# Minibinder variants against hydrogenase subunit beta

The target is membrane-bound hydrogenase subunit beta from Pyrococcus furiosus.

Target sequence: SKAEMVANKIKERFPNAEVVVKTNKWGRERVWVRISREEYKELMKFIRELDPEAHYSIGIEQDWGDELGFLNHILLFYDEPPGVSLLIDVHAPKDNPVLPDTSDIFPISLQFEREGMEMVGLDFEGAPDKRRLFLPDDFPEGIYPLRTDEKGVPEEMVKNAGHPYLLRREKK

Starting binder: SRFDFSPDAFGYIVVVWSMLRSLRDQRKTAEDDEEVIRKLKIALGIFAEILLGGLSDEEIRQKVKEIIEKAFADDPKREEFEKKLKEDSR

Structure prediction before any mutation:
Amino acid sequence: SKAEMVANKIKERFPNAEVVVKTNKWGRERVWVRISREEYKELMKFIRELDPEAHYSIGIEQDWGDELGFLNHILLFYDEPPGVSLLIDVHAPKDNPVLPDTSDIFPISLQFEREGMEMVGLDFEGAPDKRRLFLPDDFPEGIYPLRTDEKGVPEEMVKNAGHPYLLRREKK
Amino acid sequence: SRFDFSPDAFGYIVVVWSMLRSLRDQRKTAEDDEEVIRKLKIALGIFAEILLGGLSDEEIRQKVKEIIEKAFADDPKREEFEKKLKEDSR
């Protein structure tokens, strides 16, 4: 299948990557890849080389407990159906939450990288735009709404309905 | 500032963050990760409308109900989110 062909090409080029062909309940195959953050950008370049028309669908930040994750969903060969759904999973430790920016390869990824920076505290090194996408500029620094640890939204902020004036006053 | 939501509106947004966390957690173990990704795309699209659309408090509340209906229809946490939405609206 095209999914197995893509998986094999990735395995050959990145022998340390974990590559799995998964099948959903409708029988559709997709390729899942776990890659180290050190090889992540070269993998993304390789994917663009495989299909110059590859389409970036969504980037999804995740709190794994000890690590933060970023999952890239990329669609290959959709101009020659059936296409291949590709999932690229990269992690960073919470005490050094740095991942390489890939928006120079897939420009659409920048908005999802910005979301990851503001929502879980990832840092996409080299990103040309690190401004908040969803959170207002005066939302407190160091609070990450999609974290499940102590850096998530504090209970007192929920009680005050998150009003910036109340938070600003308390910190003075 | 964009963050000048009323206390009720912020409460609705906190419910959306809880829903987004739930969907991301489901992705960790889902047999059908494509279905969870589809639900995430829906929830994120509606969330963007909430933050960027200049909506009234009630419009925001209705958008949060829409996320529940479209992404959590069969989800065991649906009632929890509906309860949180009611409590936050006071």

All structures and binding effects described here are computed predictions, not laboratory measurements.

## Helix 1 and the N-terminal loop

Design 1 carries D25N. Put simply, the binder is predicted to stick just as before. On binder helix 1, D25 has no stable partner, and N25 only grazes target D63 and T148. The charge seems to matter little here, and the starting design remains the running best.

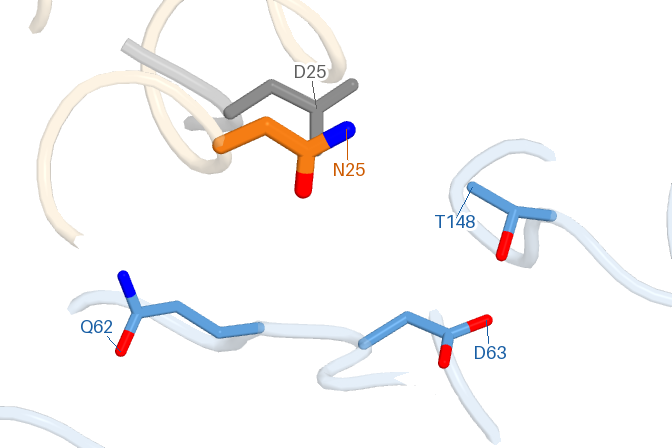
D25N near target Q62, D63 and T148, with the old side chain gray, the new one orange and target residues blue. Here and below, any dashes link polar atoms that lie close in one sampled model; only those that persist from model to model count as bonds in the text.

Design 2, mutation F3L: predicted affinity is flat. The binder's loop residue F3 rests against target P136 and F139, while the smaller leucine merely brushes target F134 and P136. The aromatic ring appears dispensable, but the mutation is not kept.

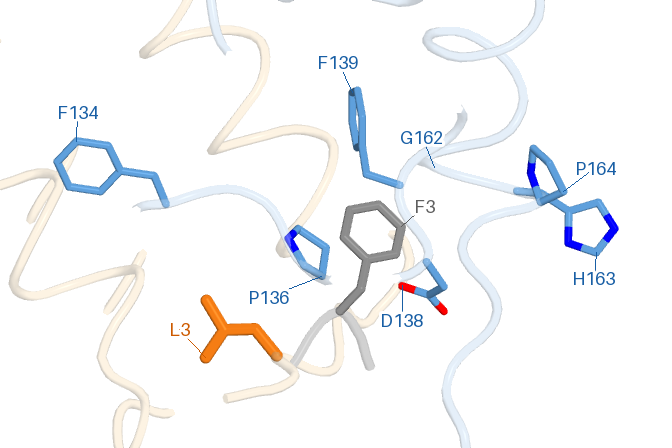
F3L beside target F134, P136 and F139.

## Both binding helices and their flanking loops

Design 3 combines R21M, E34S and L51Y, which, placed in the running best, shift predicted binding very unfavorably. Beforehand, binder R21 hydrogen-bonds to the backbone of target P145, binder E34 to target S85, and binder L51 touches target F134. The mutant cannot be placed reliably. Methionine cannot supply arginine's hydrogen bond and serine has less reach than glutamate, but no single cause is isolated. All three are dropped.

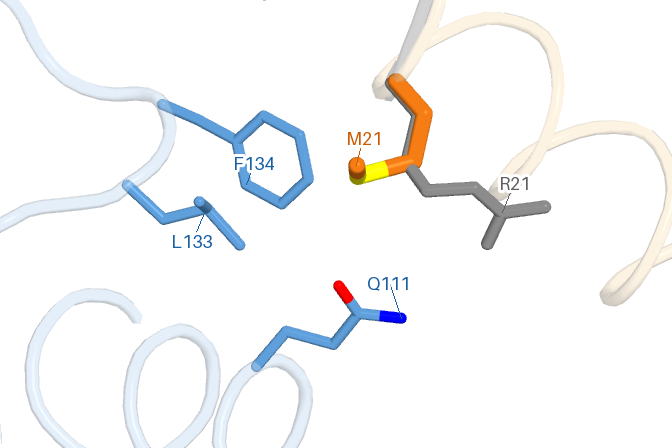
R21M near target Q111, L133 and F134, with the old binder overlaid on the new pose.

When design 4 introduces F3K, R24Q and D33P, predicted binding declines steeply. The set removes binder F3's ring and the charges behind two groups of salt bridges: binder R24 with target E61 and E115, and binder D33 with target K22 and R30. The new pose is too uncertain to show which loss matters, and the running best stands.

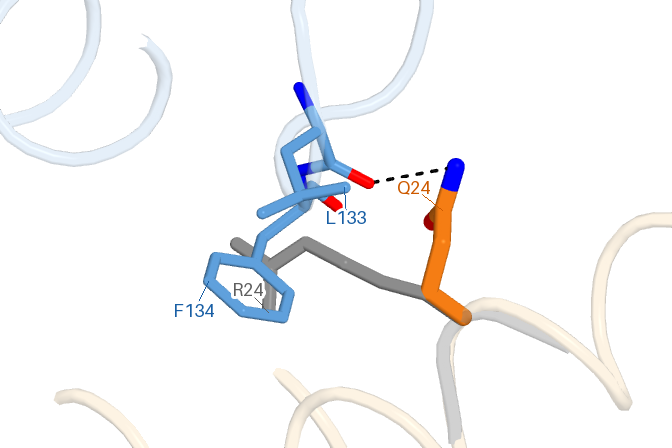
R24Q near target L133 and F134, with the old binder overlaid on the new pose.

Design 5, R24Q alone, probably improves binding, according to the prediction. On helix 1, glutamine keeps arginine's hydrogen bond to the backbone of target E61 but gives up its salt bridges and packing. Elsewhere, binder W17 gains target L146 and binder I37 gains target L87. The local losses do not explain the improvement, though the helices may seat better. Q24 carries forward.

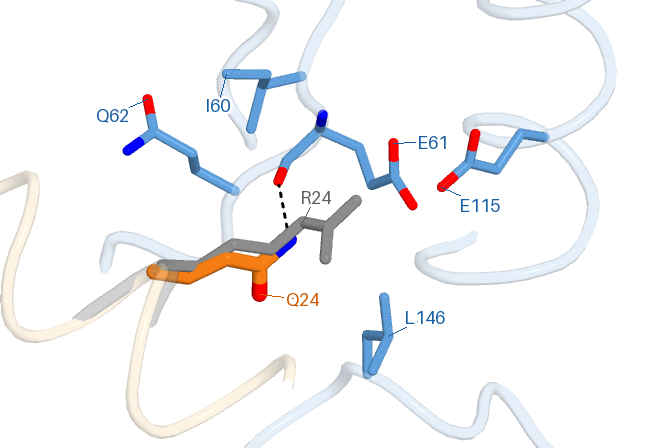
R24Q among target I60, E61, Q62 and E115.

Design 6 adds F3S, F10E and D33E. In short, the binder is expected to stick far less tightly. Binder F3 lies against target P136, D138 and F139, binder F10 against target M157, V158, A161 and G162, and binder D33 pairs with target R30. No dependable pose emerges after mutation. Putting polar groups on two largely nonpolar patches is a plausible cause, although D33E cannot be cleared. None is kept.

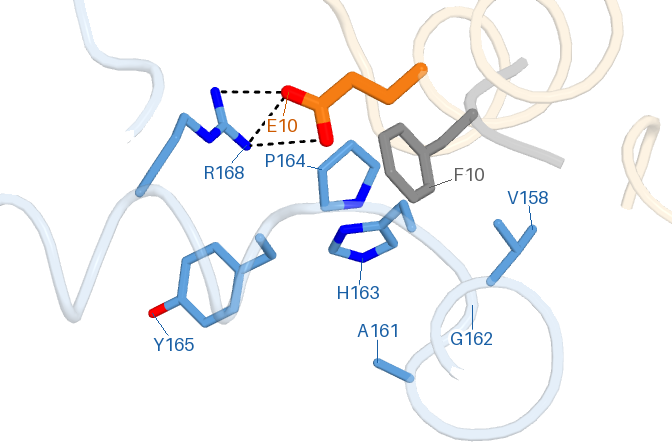
F10E near target V158, A161 and G162.

Design 7 places F3L, D32W and L44R in the running best, and modelled binding shifts very favorably. Binder L3 retains F3's contacts. In the loop between the helices, binder D32 hardly reaches the target, whereas tryptophan packs against target L71 and makes a backbone hydrogen bond to target R30. On helix 2, binder L44 only skims target I58 and E115; arginine forms salt bridges with target E61 and E115 and hydrogen-bonds to the backbone of target G59.

The pose shifts, and binder T29 and A30 meet the target's W32. Matching the acidic patch and adding loop packing are both likely contributors, but neither is tested alone. All three mutations carry forward.

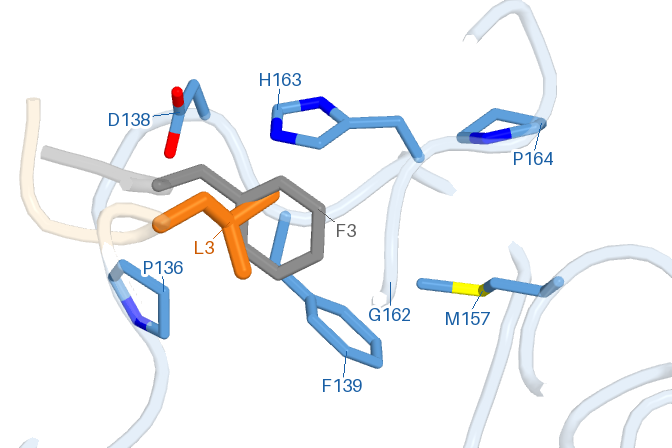
F3L beside target P136, D138 and F139.

## The face of helix 1 and the connecting loop

When W17A and Q24V enter the running best in design 8, computed binding falls sharply. Binder W17 fills a hydrophobic pocket of target L135, F139, P145, L146 and V153, and binder Q24 hydrogen-bonds to the backbone of target E61. The mutant's placement is uncertain. Alanine presumably leaves the pocket empty, and valine's side chain cannot hydrogen-bond, so either could be costly. Both are discarded.

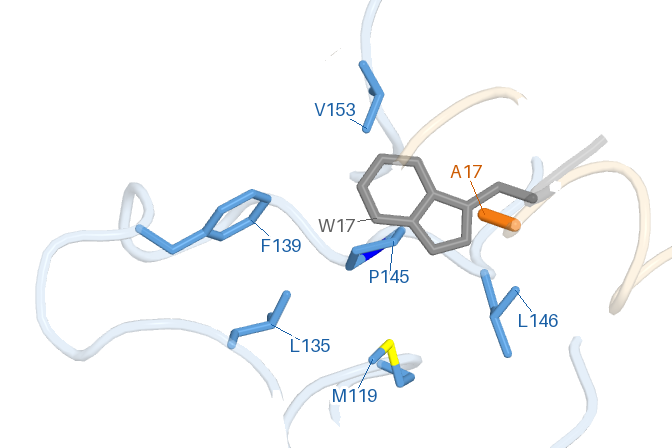
W17A among target L135, F139, P145, L146 and V153.

Design 9, with F10W, A30S and W32D, is predicted to impair binding greatly. In a shifted pose, binder W10 trades target M157 and A161 for P136 and P164. Binder S30 loses alanine's contact with target W32, and binder D32 loses the hold on target R30 and L71. A loosened connecting loop may be responsible, though the mutations are not separated. The running best is unchanged.

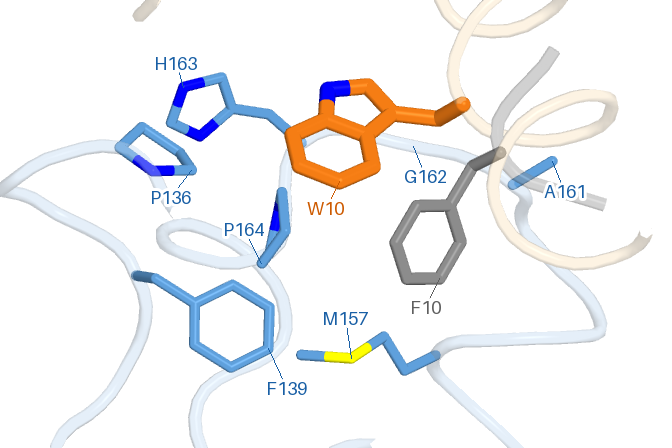
F10W near target P136, M157, A161 and P164.

## Around target F134 and L71

Design 10 pairs R2K with L51M. Put simply, the modelled binder sticks more tightly. Binder R2 only grazes target D138, while lysine lies along target F134, L135 and P136 and hydrogen-bonds to the L135 backbone. On helix 2, M51 keeps leucine's contact with target F134, and binder W17 and F47 both gain target M119. Fuller coverage of this nonpolar surface may explain the joint gain. Both mutations carry forward.

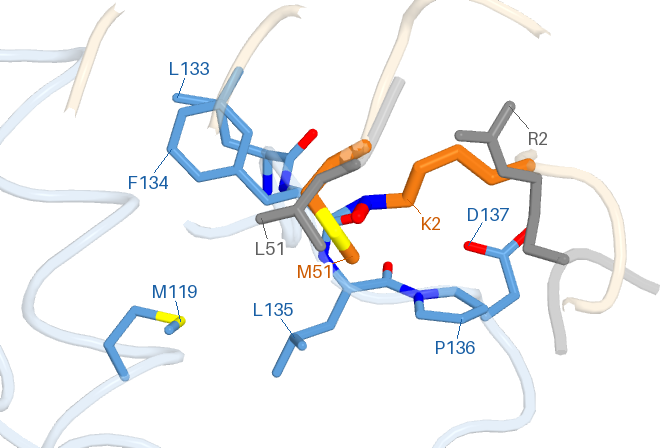
R2K and L51M around target M119, F134, L135 and P136.

Design 11, mutation R27L: predicted affinity is up. At the end of helix 1, arginine leans on target W64, whereas leucine meets target L71. Neighboring binder K28 now packs against target Q62 and W64 and hydrogen-bonds to the backbone of target D63. The leucine pairing and these new contacts apparently outweigh losses at binder L20 and T29. L27 is kept.

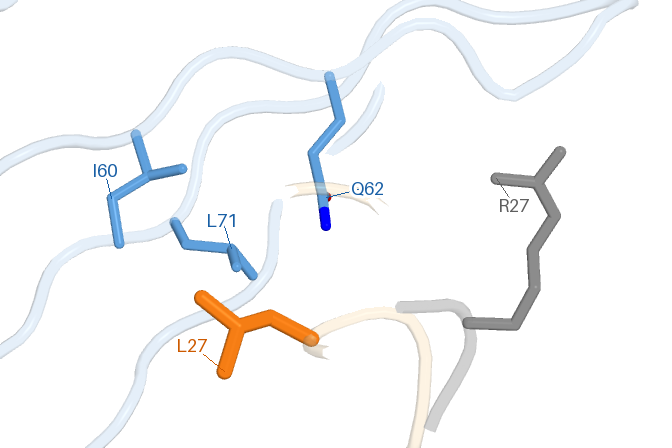
R27L near target I60, Q62 and L71, with the old binder overlaid on the new pose.

In design 12, F47Y, placed in the running best, leaves predicted binding where it was. Either ring on helix 2 contacts target M119 and F134, and the added hydroxyl finds no hydrogen-bond partner on the target, which may be why it adds nothing. F47 stays.

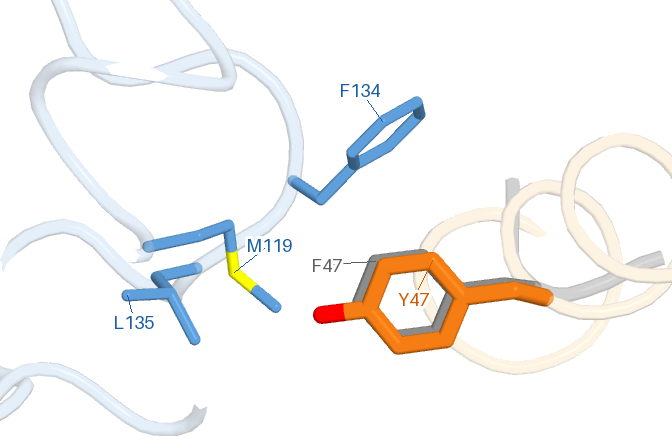
F47Y beside target M119, F134 and L135.

## The connecting loop, helix 4 and helix 1

When design 13 introduces D33P and D88V, predicted binding holds steady. Binder D33 has no lasting target contact in the running best; proline reaches target R30 and L87, while binder A30 loses target V20 and W32, perhaps an even trade. Position 88, on helix 4, makes no stable contact with either side chain. Neither mutation is retained.

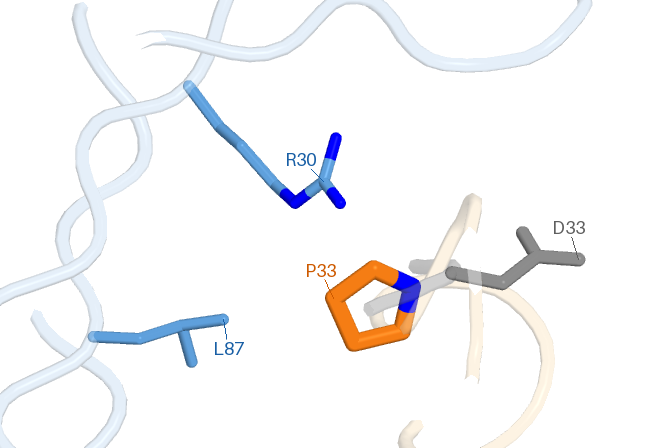
D33P beside target R30 and L87.

Design 14, F10W alone, probably makes no difference to binding as modelled. Binder F10 touches target M157, A161 and G162; tryptophan keeps G162 and spreads onto target P136, F139, P164 and Y165. The broader contact brings no evident benefit, so F10 stays. This tolerance points toward the loop mutations as the likelier problem in design 9.

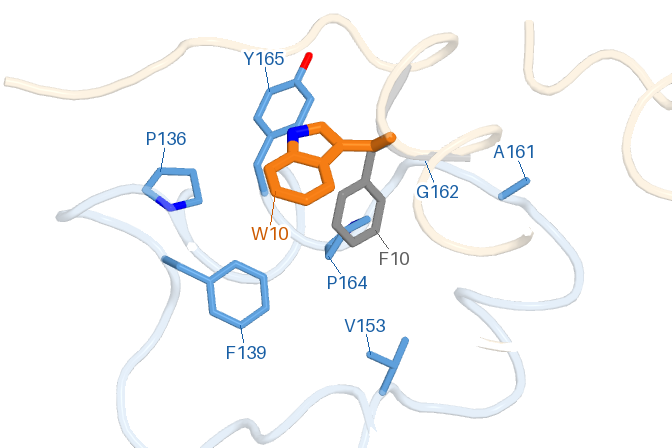
F10W among target P136, F139, G162, P164 and Y165.

Design 15 is the reversal Q24R. In short, the binder is expected to stick about as tightly as before. Both residues touch target I60 and hydrogen-bond to the backbone of target E61, and arginine adds salt bridges to target E61 and E115. Those bridges give no net advantage here or in the design 5 comparison, so the shared hydrogen bond may matter more. Q24 stays.

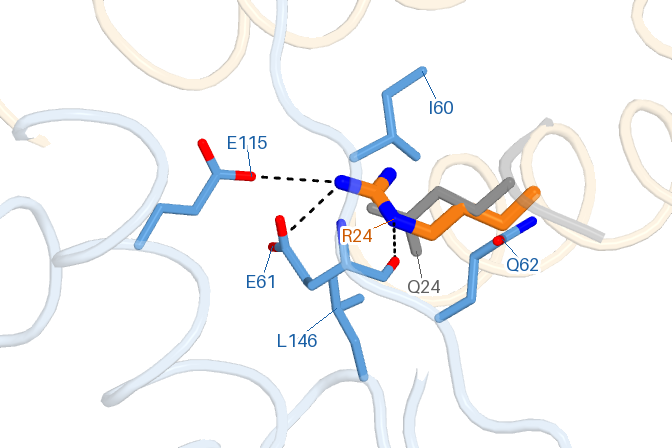
Q24R among target I60, E61, Q62 and E115.

## The whole interface

The best overall is design 11, carrying R2K, F3L, R24Q, R27L, D32W, L44R and L51M. It is predicted to bind far better than the start, with a confidently modelled interface.

Final binder: SKLDFSPDAFGYIVVVWSMLRSLQDQLKTAEWDEEVIRKLKIARGIFAEIMLGGLSDEEIRQKVKEIIEKAFADDPKREEFEKKLKEDSR

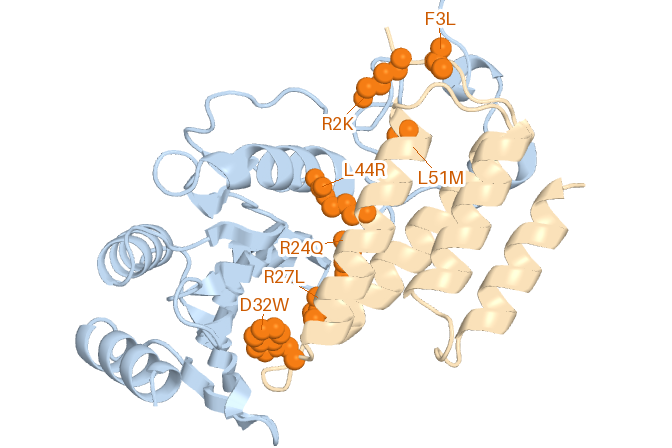
The final complex, with the target pale blue, the binder pale orange and side chains that differ from the start as orange spheres.

On binder helix 1, the predictions favor an aromatic residue at 10, tryptophan at 17 in the hydrophobic pocket, and leucine at 27 against target L71. Positions 21 and 24 donate hydrogen bonds to the target backbone, with glutamine at 24 matching or beating arginine.

Elsewhere, the favored combinations put lysine at 2, tryptophan at 32, arginine at 44 facing target E115, and nonpolar side chains at 47 and 51 over target F134. Position 3 accepts leucine or phenylalanine.

The predictions disfavor combinations that put small or charged residues in place of the rings at 10, 17 or 32, or that strip hydrogen-bonding groups from 21 or 24, though that evidence comes from grouped mutations. Extra bulk at 10 or a hydroxyl at 47 brings no predicted gain.